The target is the sulfurtransferase complex subunit TusB from Halomonas: MLHILNQRVDANCATNMLRVVAKSDEVVLIEKAVQACLKPEWTGFEQCKGRVYLLQEDLASRGLIDVAKRQTFSIVDMAGFLALSERHEQCVTWY

The starting binder is a nanobody, numbered sequentially along its chain: DVQLQASGGGSVQAGGSLRLSCVASQNTLDFLFMGWYRQVPGSQRERVALIFDDQLFYAGSVEGRFTISRDNAKNSIYLQMNNLKPEDSAVYYCRALDKNSYWGQGTQVTVSS

Folding the sequences together gives this model.
């Protein structure tokens, strides 16, 4: 399953998402959620290690590209987001 | 719940044209992305053309021949297919994503040589 989060990672929907994320699932952070790159201690990064992606376009609009790159977060552009959505049978957006 | 209804398929000779339509049950601007996939029997669905935040994406095999467009007043997207080839024969599916990923019923396109 692909989980799509568009809220801050301290929101209730992010906590609820982390309760149901399976080991084969991937997480993409869009809109407000890309601000998680400023919170490397967020438990979602450790719980979903190697399976969390940040949308480049939303990082760019918030001036966060360089922060995300320096922290070595996985960044996907719109084409990469589409590819994530295609390799999972189901997509769920948390908002 | 979102409903997508695809139409406009049919049979055409190679070199011909078809226009597919997909009508959504909500405004197309509410979707993060919307577009067209196709499938031949025994294969996975493949991406053909999508609109994502006003950016357009095309498969290399259709670039220059197919054009995706949006009419928000009609809650619709279209796929104009020109210079059709037998390799374009497939079931074409409309897809949209907002809260969930949604698929329309397929419309058959058959291109004869």
């Amino acid at each position: 399953m692909l989980h799509i989060l568009n809220q801050r990672v301290d929101a209730n929907c992010a906590t609820n998402m982390l309760r149901v994320v399976a080991k084969s699932d991937e997480v993409v952070l869009i809109e407000k959620a890309v601000q998680a790159c400023l919170k490397p201690e967020w438990t979602g990064f450790e719980q979903c290690k190697g399976r969390v992606y940040l949308l480049q376009e939303d990082l760019a609009s918030r001036g966060l590209i360089d922060v995300a790159k320096r922290q070595t977060f996985s960044i996907v552009d719109m084409a990469g987001f589409l590819a994530l959505s295609e390799r999972h049978e189901q997509c769920v957006t948390w908002y | 719940d979102v409903q997508l209804q695809a139409s406009g398929g049919g049979s055409v000779q190679a070199g011909g044209s078809l226009r597919l339509s997909c009508v959504a049950s909500q405004n197309t601007l509410d979707f993060l992305f919307m577009g067209w996939y196709r499938q031949v029997p025994g294969s996975q669905r493949e991406r053909v053309a999508l609109i994502f935040d006003d950016q357009l994406f095309y498969a290399g095999s259709v670039e220059g021949r197919f054009t995706i467009s949006r009419d928000n007043a009609k809650n619709s997207i279209y796929l104009q297919m020109n210079n059709l080839k037998p390799e374009d024969s497939a079931v074409y599916y409309c897809r949209a994503l907002d809260k969930n990923s949604y698929w329309g019923q397929g419309t058959q396109v058959t291109v004869s040589s």

Every structure and binding effect here is a prediction, drawn from computer-built interfaces rather than measured.

The binder's Phe52, in CDR2, rests against the target's helical Met78, Phe81 and Leu82. Is it true that F52D would leave predicted binding unaffected? No, it drops sharply. No reliable pose emerges, probably because a short, charged side chain suits this hydrophobic patch poorly.

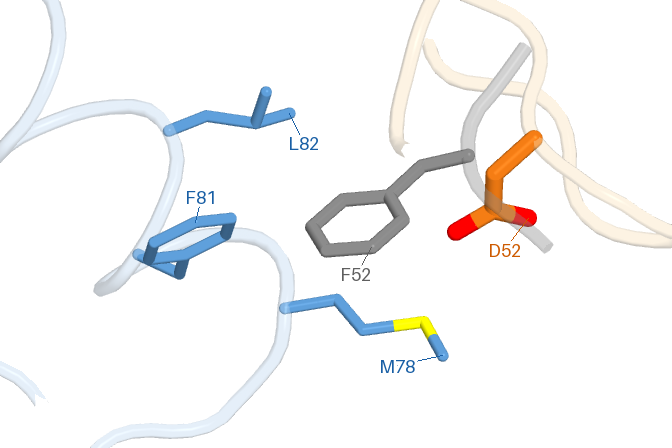
F52D, overlaid on the earlier pose by the target's Met78, Phe81 and Leu82, with the old side chain gray, the new one orange and target residues blue. The close-ups each come from a single predicted structure, whose polar contacts are dashed; the description keeps to bonds found in a majority of the models.

The binder's Phe33 (CDR1) lies against the target's Phe81, Leu82 and Ser85, and its Arg95 (CDR3) hydrogen-bonds to Ser85. Does F33Y+R95T push predicted affinity up or down? Far down. The model cannot place this mutant with confidence. Threonine probably lacks arginine's reach, but either mutation could be responsible.

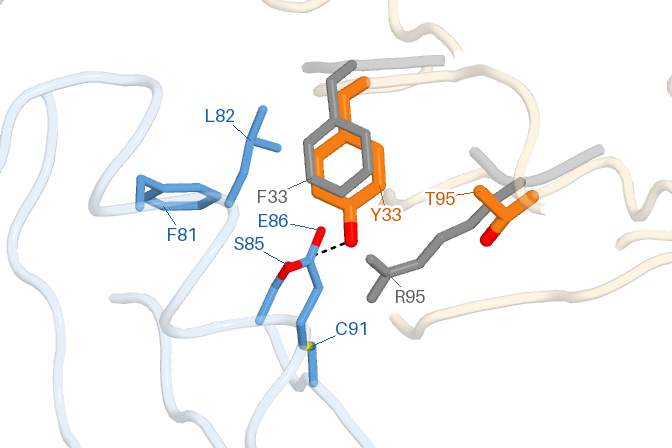
F33Y+R95T near the target's Phe81, Leu82, Ser85, Glu86 and Cys91.

The binder's Leu32 (CDR1) touches the target's Phe81, and Ser101 (CDR3) touches its Cys91. Does L32Q+S101A compromise predicted binding relative to the running best? Yes, severely, and the pose becomes uncertain. Glutamine makes a hydrophobic contact polar while alanine removes a hydroxyl, and their effects cannot be separated.

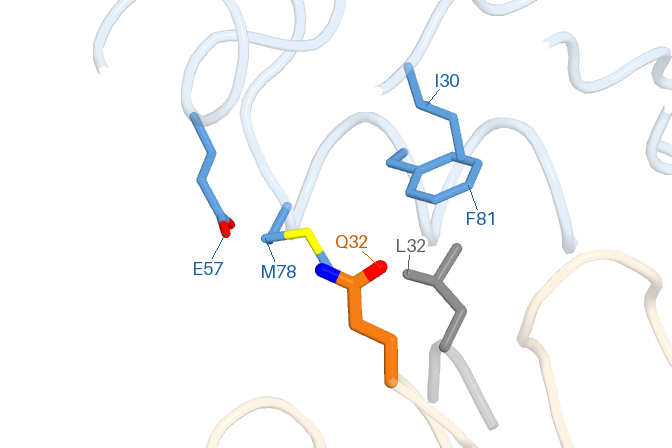
L32Q near the target's Ile30, Glu57, Met78 and Phe81.

Would F52V+D98Y strengthen the modelled grip, given that Phe52 covers the target's hydrophobic patch and the backbone of CDR3's Asp98 hydrogen-bonds to the target's Thr93? No, it weakens it. Tyr98 keeps that bond, and the binder's Lys99 gains one to the target's Tyr95. However, Val52 reaches only Met78 and Leu82, and Leu32 also loses Phe81, so poorer cover of that ring may be the cost.

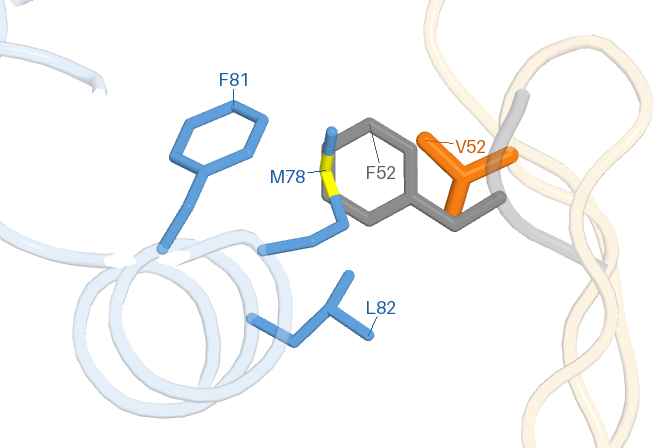
F52V beside the target's Met78, Phe81 and Leu82.

CDR3's Lys99 pairs backbone to backbone with the target's strand residue Thr93 and leans on its Tyr95. Is K99T likely to strengthen binding? No, binding is predicted to weaken, with no dependable pose. Threonine could make the same backbone bond, so the loss may lie in lysine's length or charge.

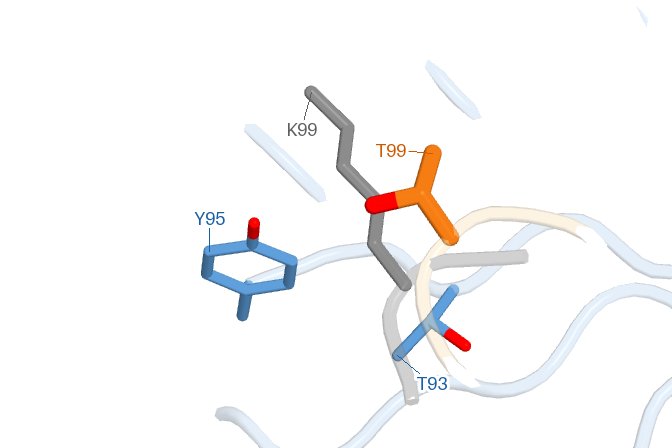
K99T beside the target's Thr93 and Tyr95.

CDR3's Asn100 only grazes the target's Cys91 and Val92. Is N100D likely to hurt the interaction? Yes, the predicted harm is large, and the pose is unresolved. The shape hardly changes, which suggests that negative charge is unwelcome beside these uncharged strand residues.

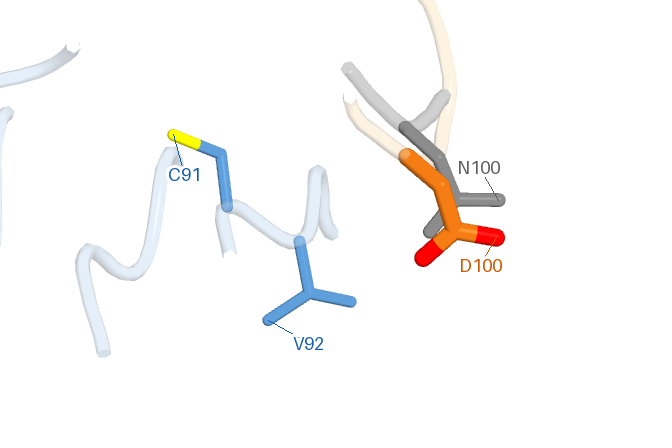
N100D beside the target's Cys91 and Val92.

Is it true that F52V alone, trimming the ring that meets the target's Met78, Phe81 and Leu82, would leave predicted binding unaffected? No, it falls steeply, and no convincing pose remains. Hydrophobicity without the ring's breadth seems insufficient. F52V+D98Y loses less, hinting that D98Y offsets some damage.

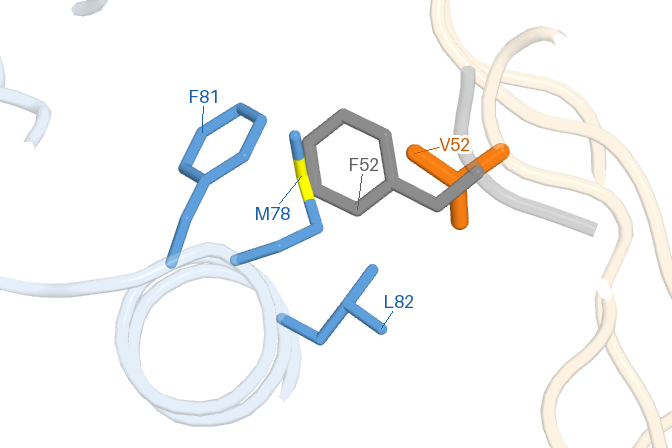
F52V alone, with the target's Met78, Phe81 and Leu82.

CDR2's Leu50 contacts the target's Leu82, while Lys99 meets its Thr93 and Tyr95. Which way does L50N+K99Y push predicted affinity? Down. Asn50 still touches Leu82, and Tyr99 keeps lysine's contacts and adds a hydrogen bond to Tyr95. Yet the binder's Leu32, Arg47 and Leu97 lose the target's Phe81, Leu82 and Ile4, respectively. Looser packing may outweigh the new bond, though neither mutation can be singled out.

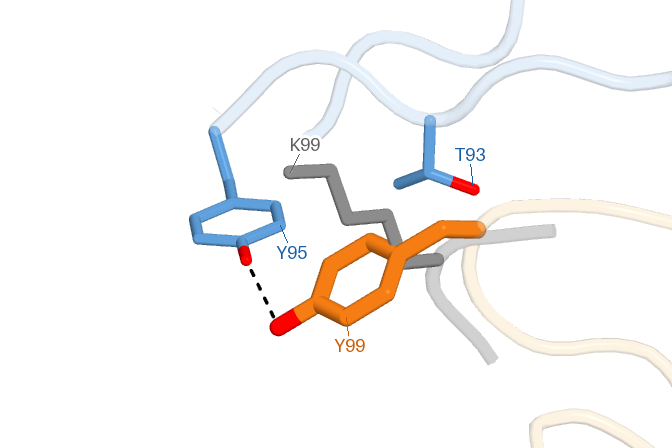
K99Y beside the target's Thr93 and Tyr95.

Does F33Y alone, adding a hydroxyl to the ring against the target's Phe81, Leu82 and Ser85, compromise predicted binding? Yes, heavily. The binder has no trustworthy placement, perhaps because the hydroxyl finds no room or partner. This mutation could account for the F33Y+R95T result by itself.

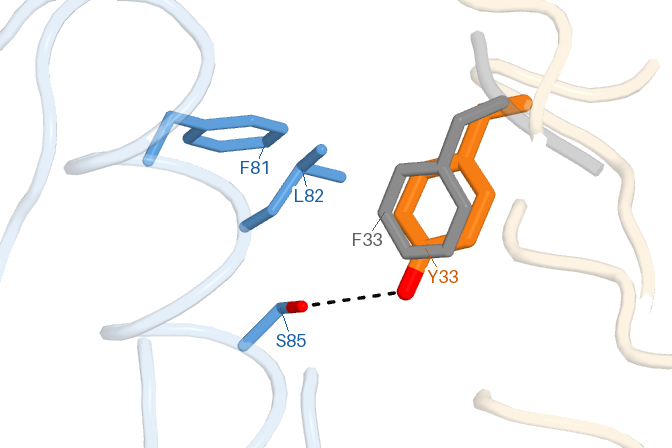
F33Y beside the target's Phe81, Leu82 and Ser85.

Arg95 hydrogen-bonds to the side chain and backbone of the target's Ser85, and Lys99 sits at its Thr93 and Tyr95. Would R95Q+K99L strengthen the modelled grip? No, it weakens it greatly, leaving the pose in doubt. Both mutations remove a long, positive side chain, and either loss might matter.

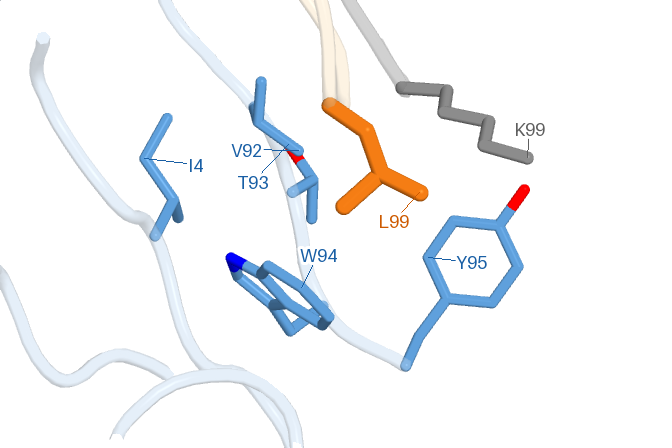
K99L, overlaid on the earlier pose near the target's Ile4, Val92, Thr93, Trp94 and Tyr95.

Phe33 lies on the target's helix at Phe81, Leu82 and Ser85, whereas CDR2's Asp53 has no lasting target contact. Is F33Y+D53E likely to strengthen binding? No, predicted binding is much weaker, without a settled pose. F33Y alone does likewise, so this says little about Glu53.

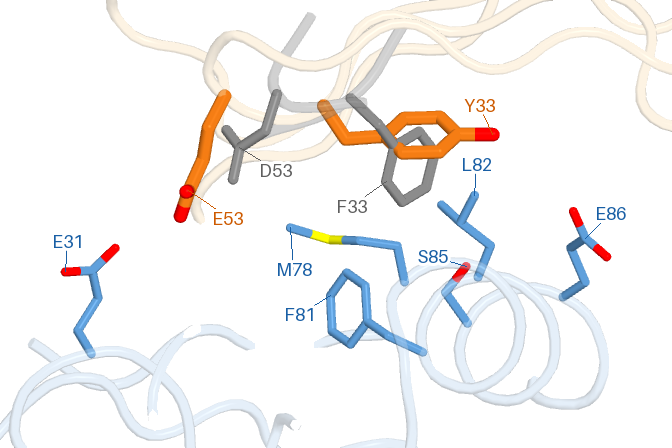
F33Y+D53E near the target's Glu31, Met78, Phe81, Leu82, Ser85 and Glu86.

Is S101I, which enlarges the binder residue touching the target's Cys91, likely to hurt the interaction? Yes, the prediction is far poorer, and no firm pose is found. A branched, nonpolar side chain may fit badly at this end of the strand.

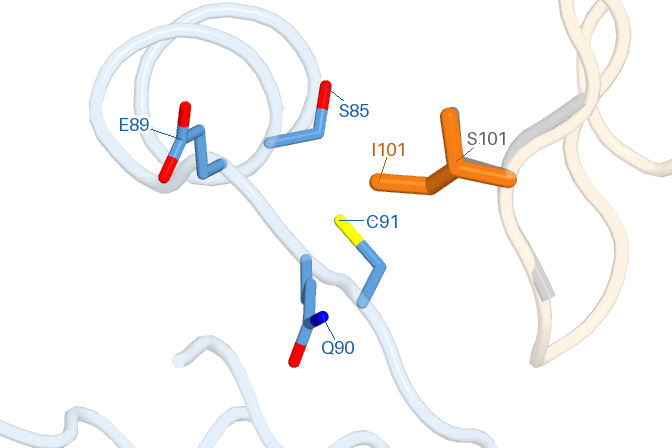
S101I, overlaid on the earlier pose near the target's Ser85, Glu89, Gln90 and Cys91.

Is it true that F33M, putting a flexible hydrophobic chain where the ring meets the target's Phe81, Leu82 and Ser85, would leave predicted binding unaffected? No, it drops a long way, and the model settles on no clear pose. Since tyrosine also fares poorly, the site seems to need phenylalanine's particular shape and nonpolar surface.

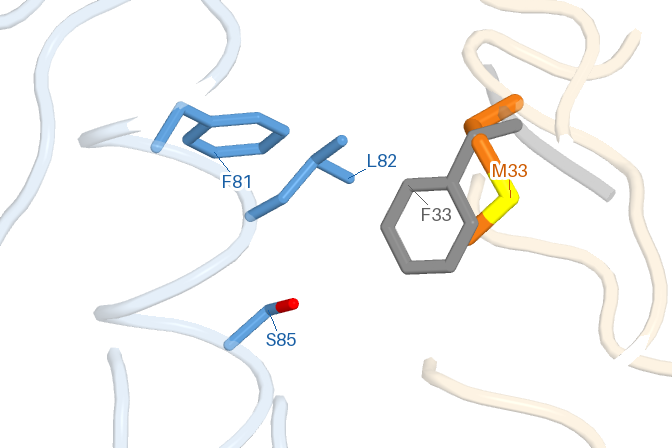
F33M beside the target's Phe81, Leu82 and Ser85.

Does S101N, replacing the serine against the target's Cys91 with an amide, push predicted affinity up or down? Up, and this mutant becomes the running best. Asn101 keeps the contact and adds a hydrogen bond between its backbone and that of Cys91. Asparagine may favor a backbone shape that extends the strand pairing, as isoleucine apparently does not.

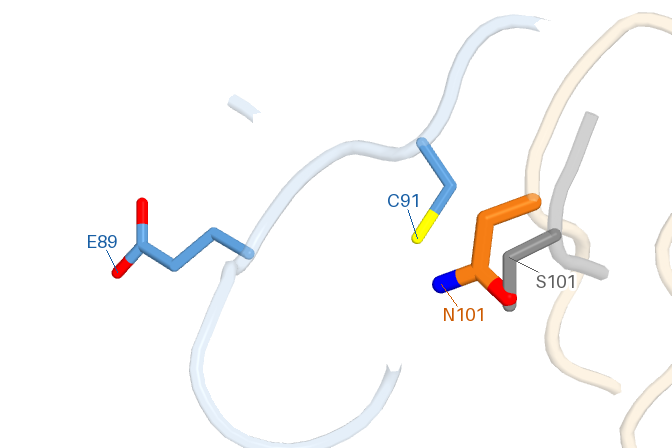
S101N beside the target's Glu89 and Cys91.

Phe33 covers the target's helix around Leu82, and Lys99 meets its Thr93 and Tyr95. Does F33L+K99W compromise predicted binding relative to the running best? Yes, drastically. Trp99 spreads from the target's Val92 to Tyr95, hydrogen-bonding to the latter, but Leu33 merely brushes Leu82. The binder's Leu32, Phe52 and Phe57 lose helix contacts, and its Asp53 nears the target's like-charged Glu31. Gains on the strand seemingly cannot repay losses on the helix, whichever mutation causes them.

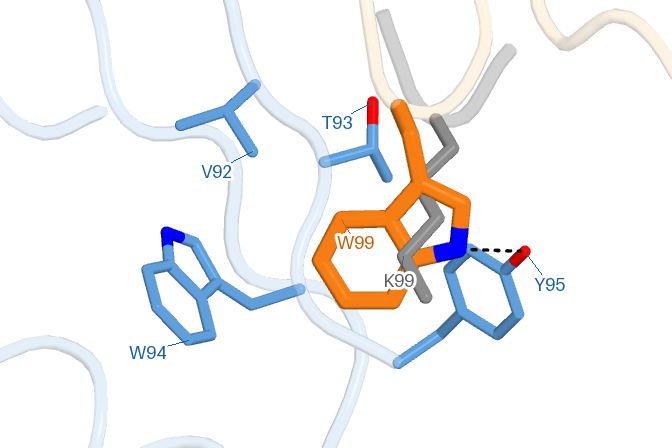
K99W beside the target's Val92, Thr93, Trp94 and Tyr95.

CDR2's Gln55 touches the target's Met78. Would Q55R strengthen the modelled grip? No, it weakens it. Arg55 keeps Met78 and reaches the target's Glu57, but the binder seems to shift. Despite new packing elsewhere, its Phe52 leaves Leu82, Lys99 loses the backbone bond to Thr93, Asn101 stops packing on Cys91, and Asp53 approaches Glu31. These changes probably outweigh the gains.

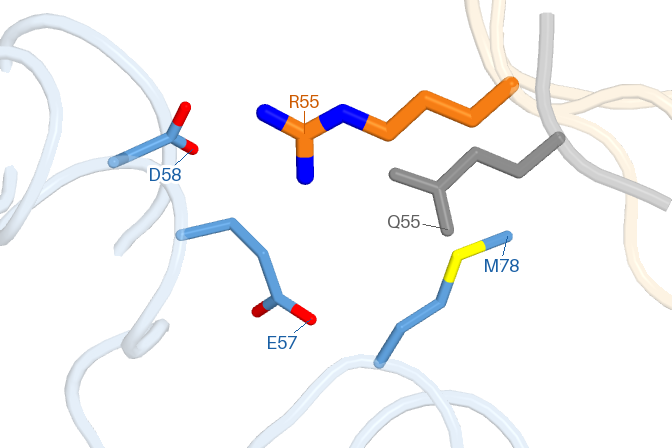
Q55R near the target's Glu57, Asp58 and Met78.

The binder's Asp98 bonds to the target's Thr93 through its backbone. Is D98A likely to strengthen binding? Yes, predicted binding improves, and D98A joins S101N in the running best. Ala98 keeps the same bond, so the contacts do not explain the gain. Shedding a negative charge might help, which would also fit the hint from D98Y.

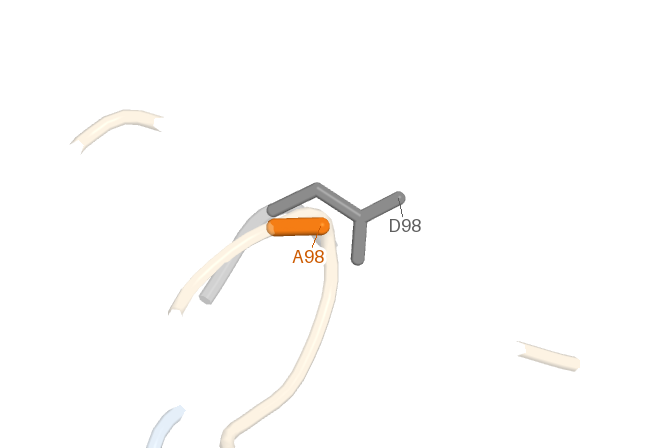
D98A, with no target residue close enough to be drawn.

CDR2's Leu56 makes no steady target contact, and Asn100 only skims the target's Cys91 and Val92. Is L56I+N100I likely to hurt the interaction? No, it is predicted to help, and both mutations are kept. Ile56 stays out of contact, while Ile100 packs against Val92. That hydrophobic pairing is a plausible reason and fits the poor result with aspartate, but neither mutation is tested alone.

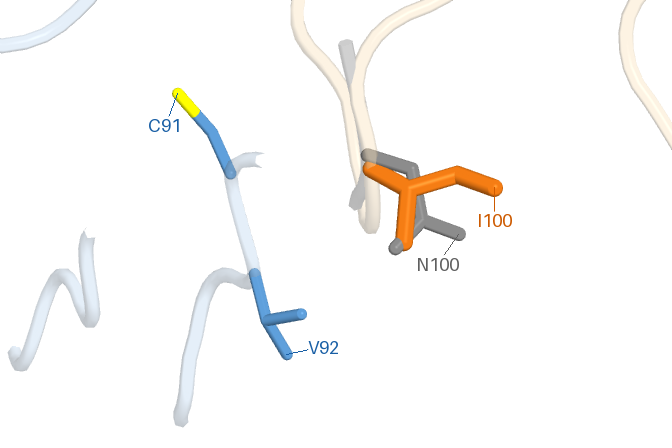
N100I beside the target's Cys91 and Val92.

The best design overall carries L56I+D98A+N100I+S101N. It has a confidently modelled interface and is predicted to bind far better than the start. Its sequence is: DVQLQASGGGSVQAGGSLRLSCVASQNTLDFLFMGWYRQVPGSQRERVALIFDDQIFYAGSVEGRFTISRDNAKNSIYLQMNNLKPEDSAVYYCRALAKINYWGQGTQVTVSS

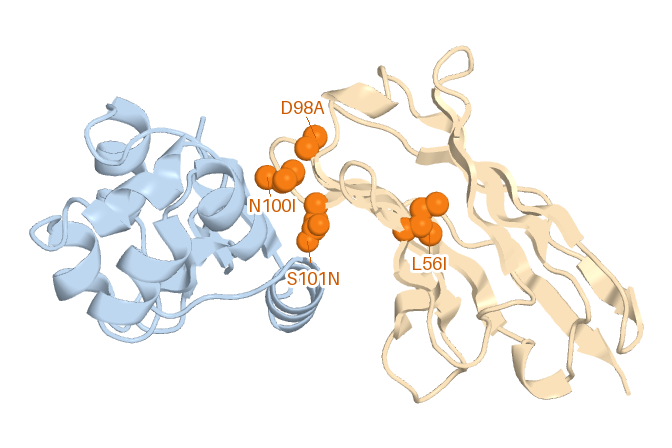
The whole final complex, with the target pale blue, the binder pale orange and the side chains that differ from the start as orange spheres.

The predictions favor a binder that holds both the target's helix and its terminal strand. On the helix, Met78, Phe81 and Leu82 call for hydrophobic cover, above all from the binder's Phe33 and Phe52, supported by Leu32, Leu50 and Phe57. The helix's polar end takes hydrogen bonds from the binder's Arg95 to Ser85 and Tyr37 to Glu86, and a salt bridge from Arg47 to Glu86, although none of these binder residues is varied alone.

Along the strand, the predictions favor CDR3 backbone bonds to the target's Thr93, with an uncharged residue such as alanine at binder position 98 and lysine at 99 against Tyr95. They also favor asparagine at 101 against Cys91 and, more tentatively, isoleucine at 100 against Val92, while the binder's Leu97 covers Ile4. They argue against replacing the phenylalanine at 33 or 52, and against aspartate at 98 or 100, threonine at 99, isoleucine at 101 and arginine at 55. New contacts that come at the expense of the helix packing are not predicted to pay off.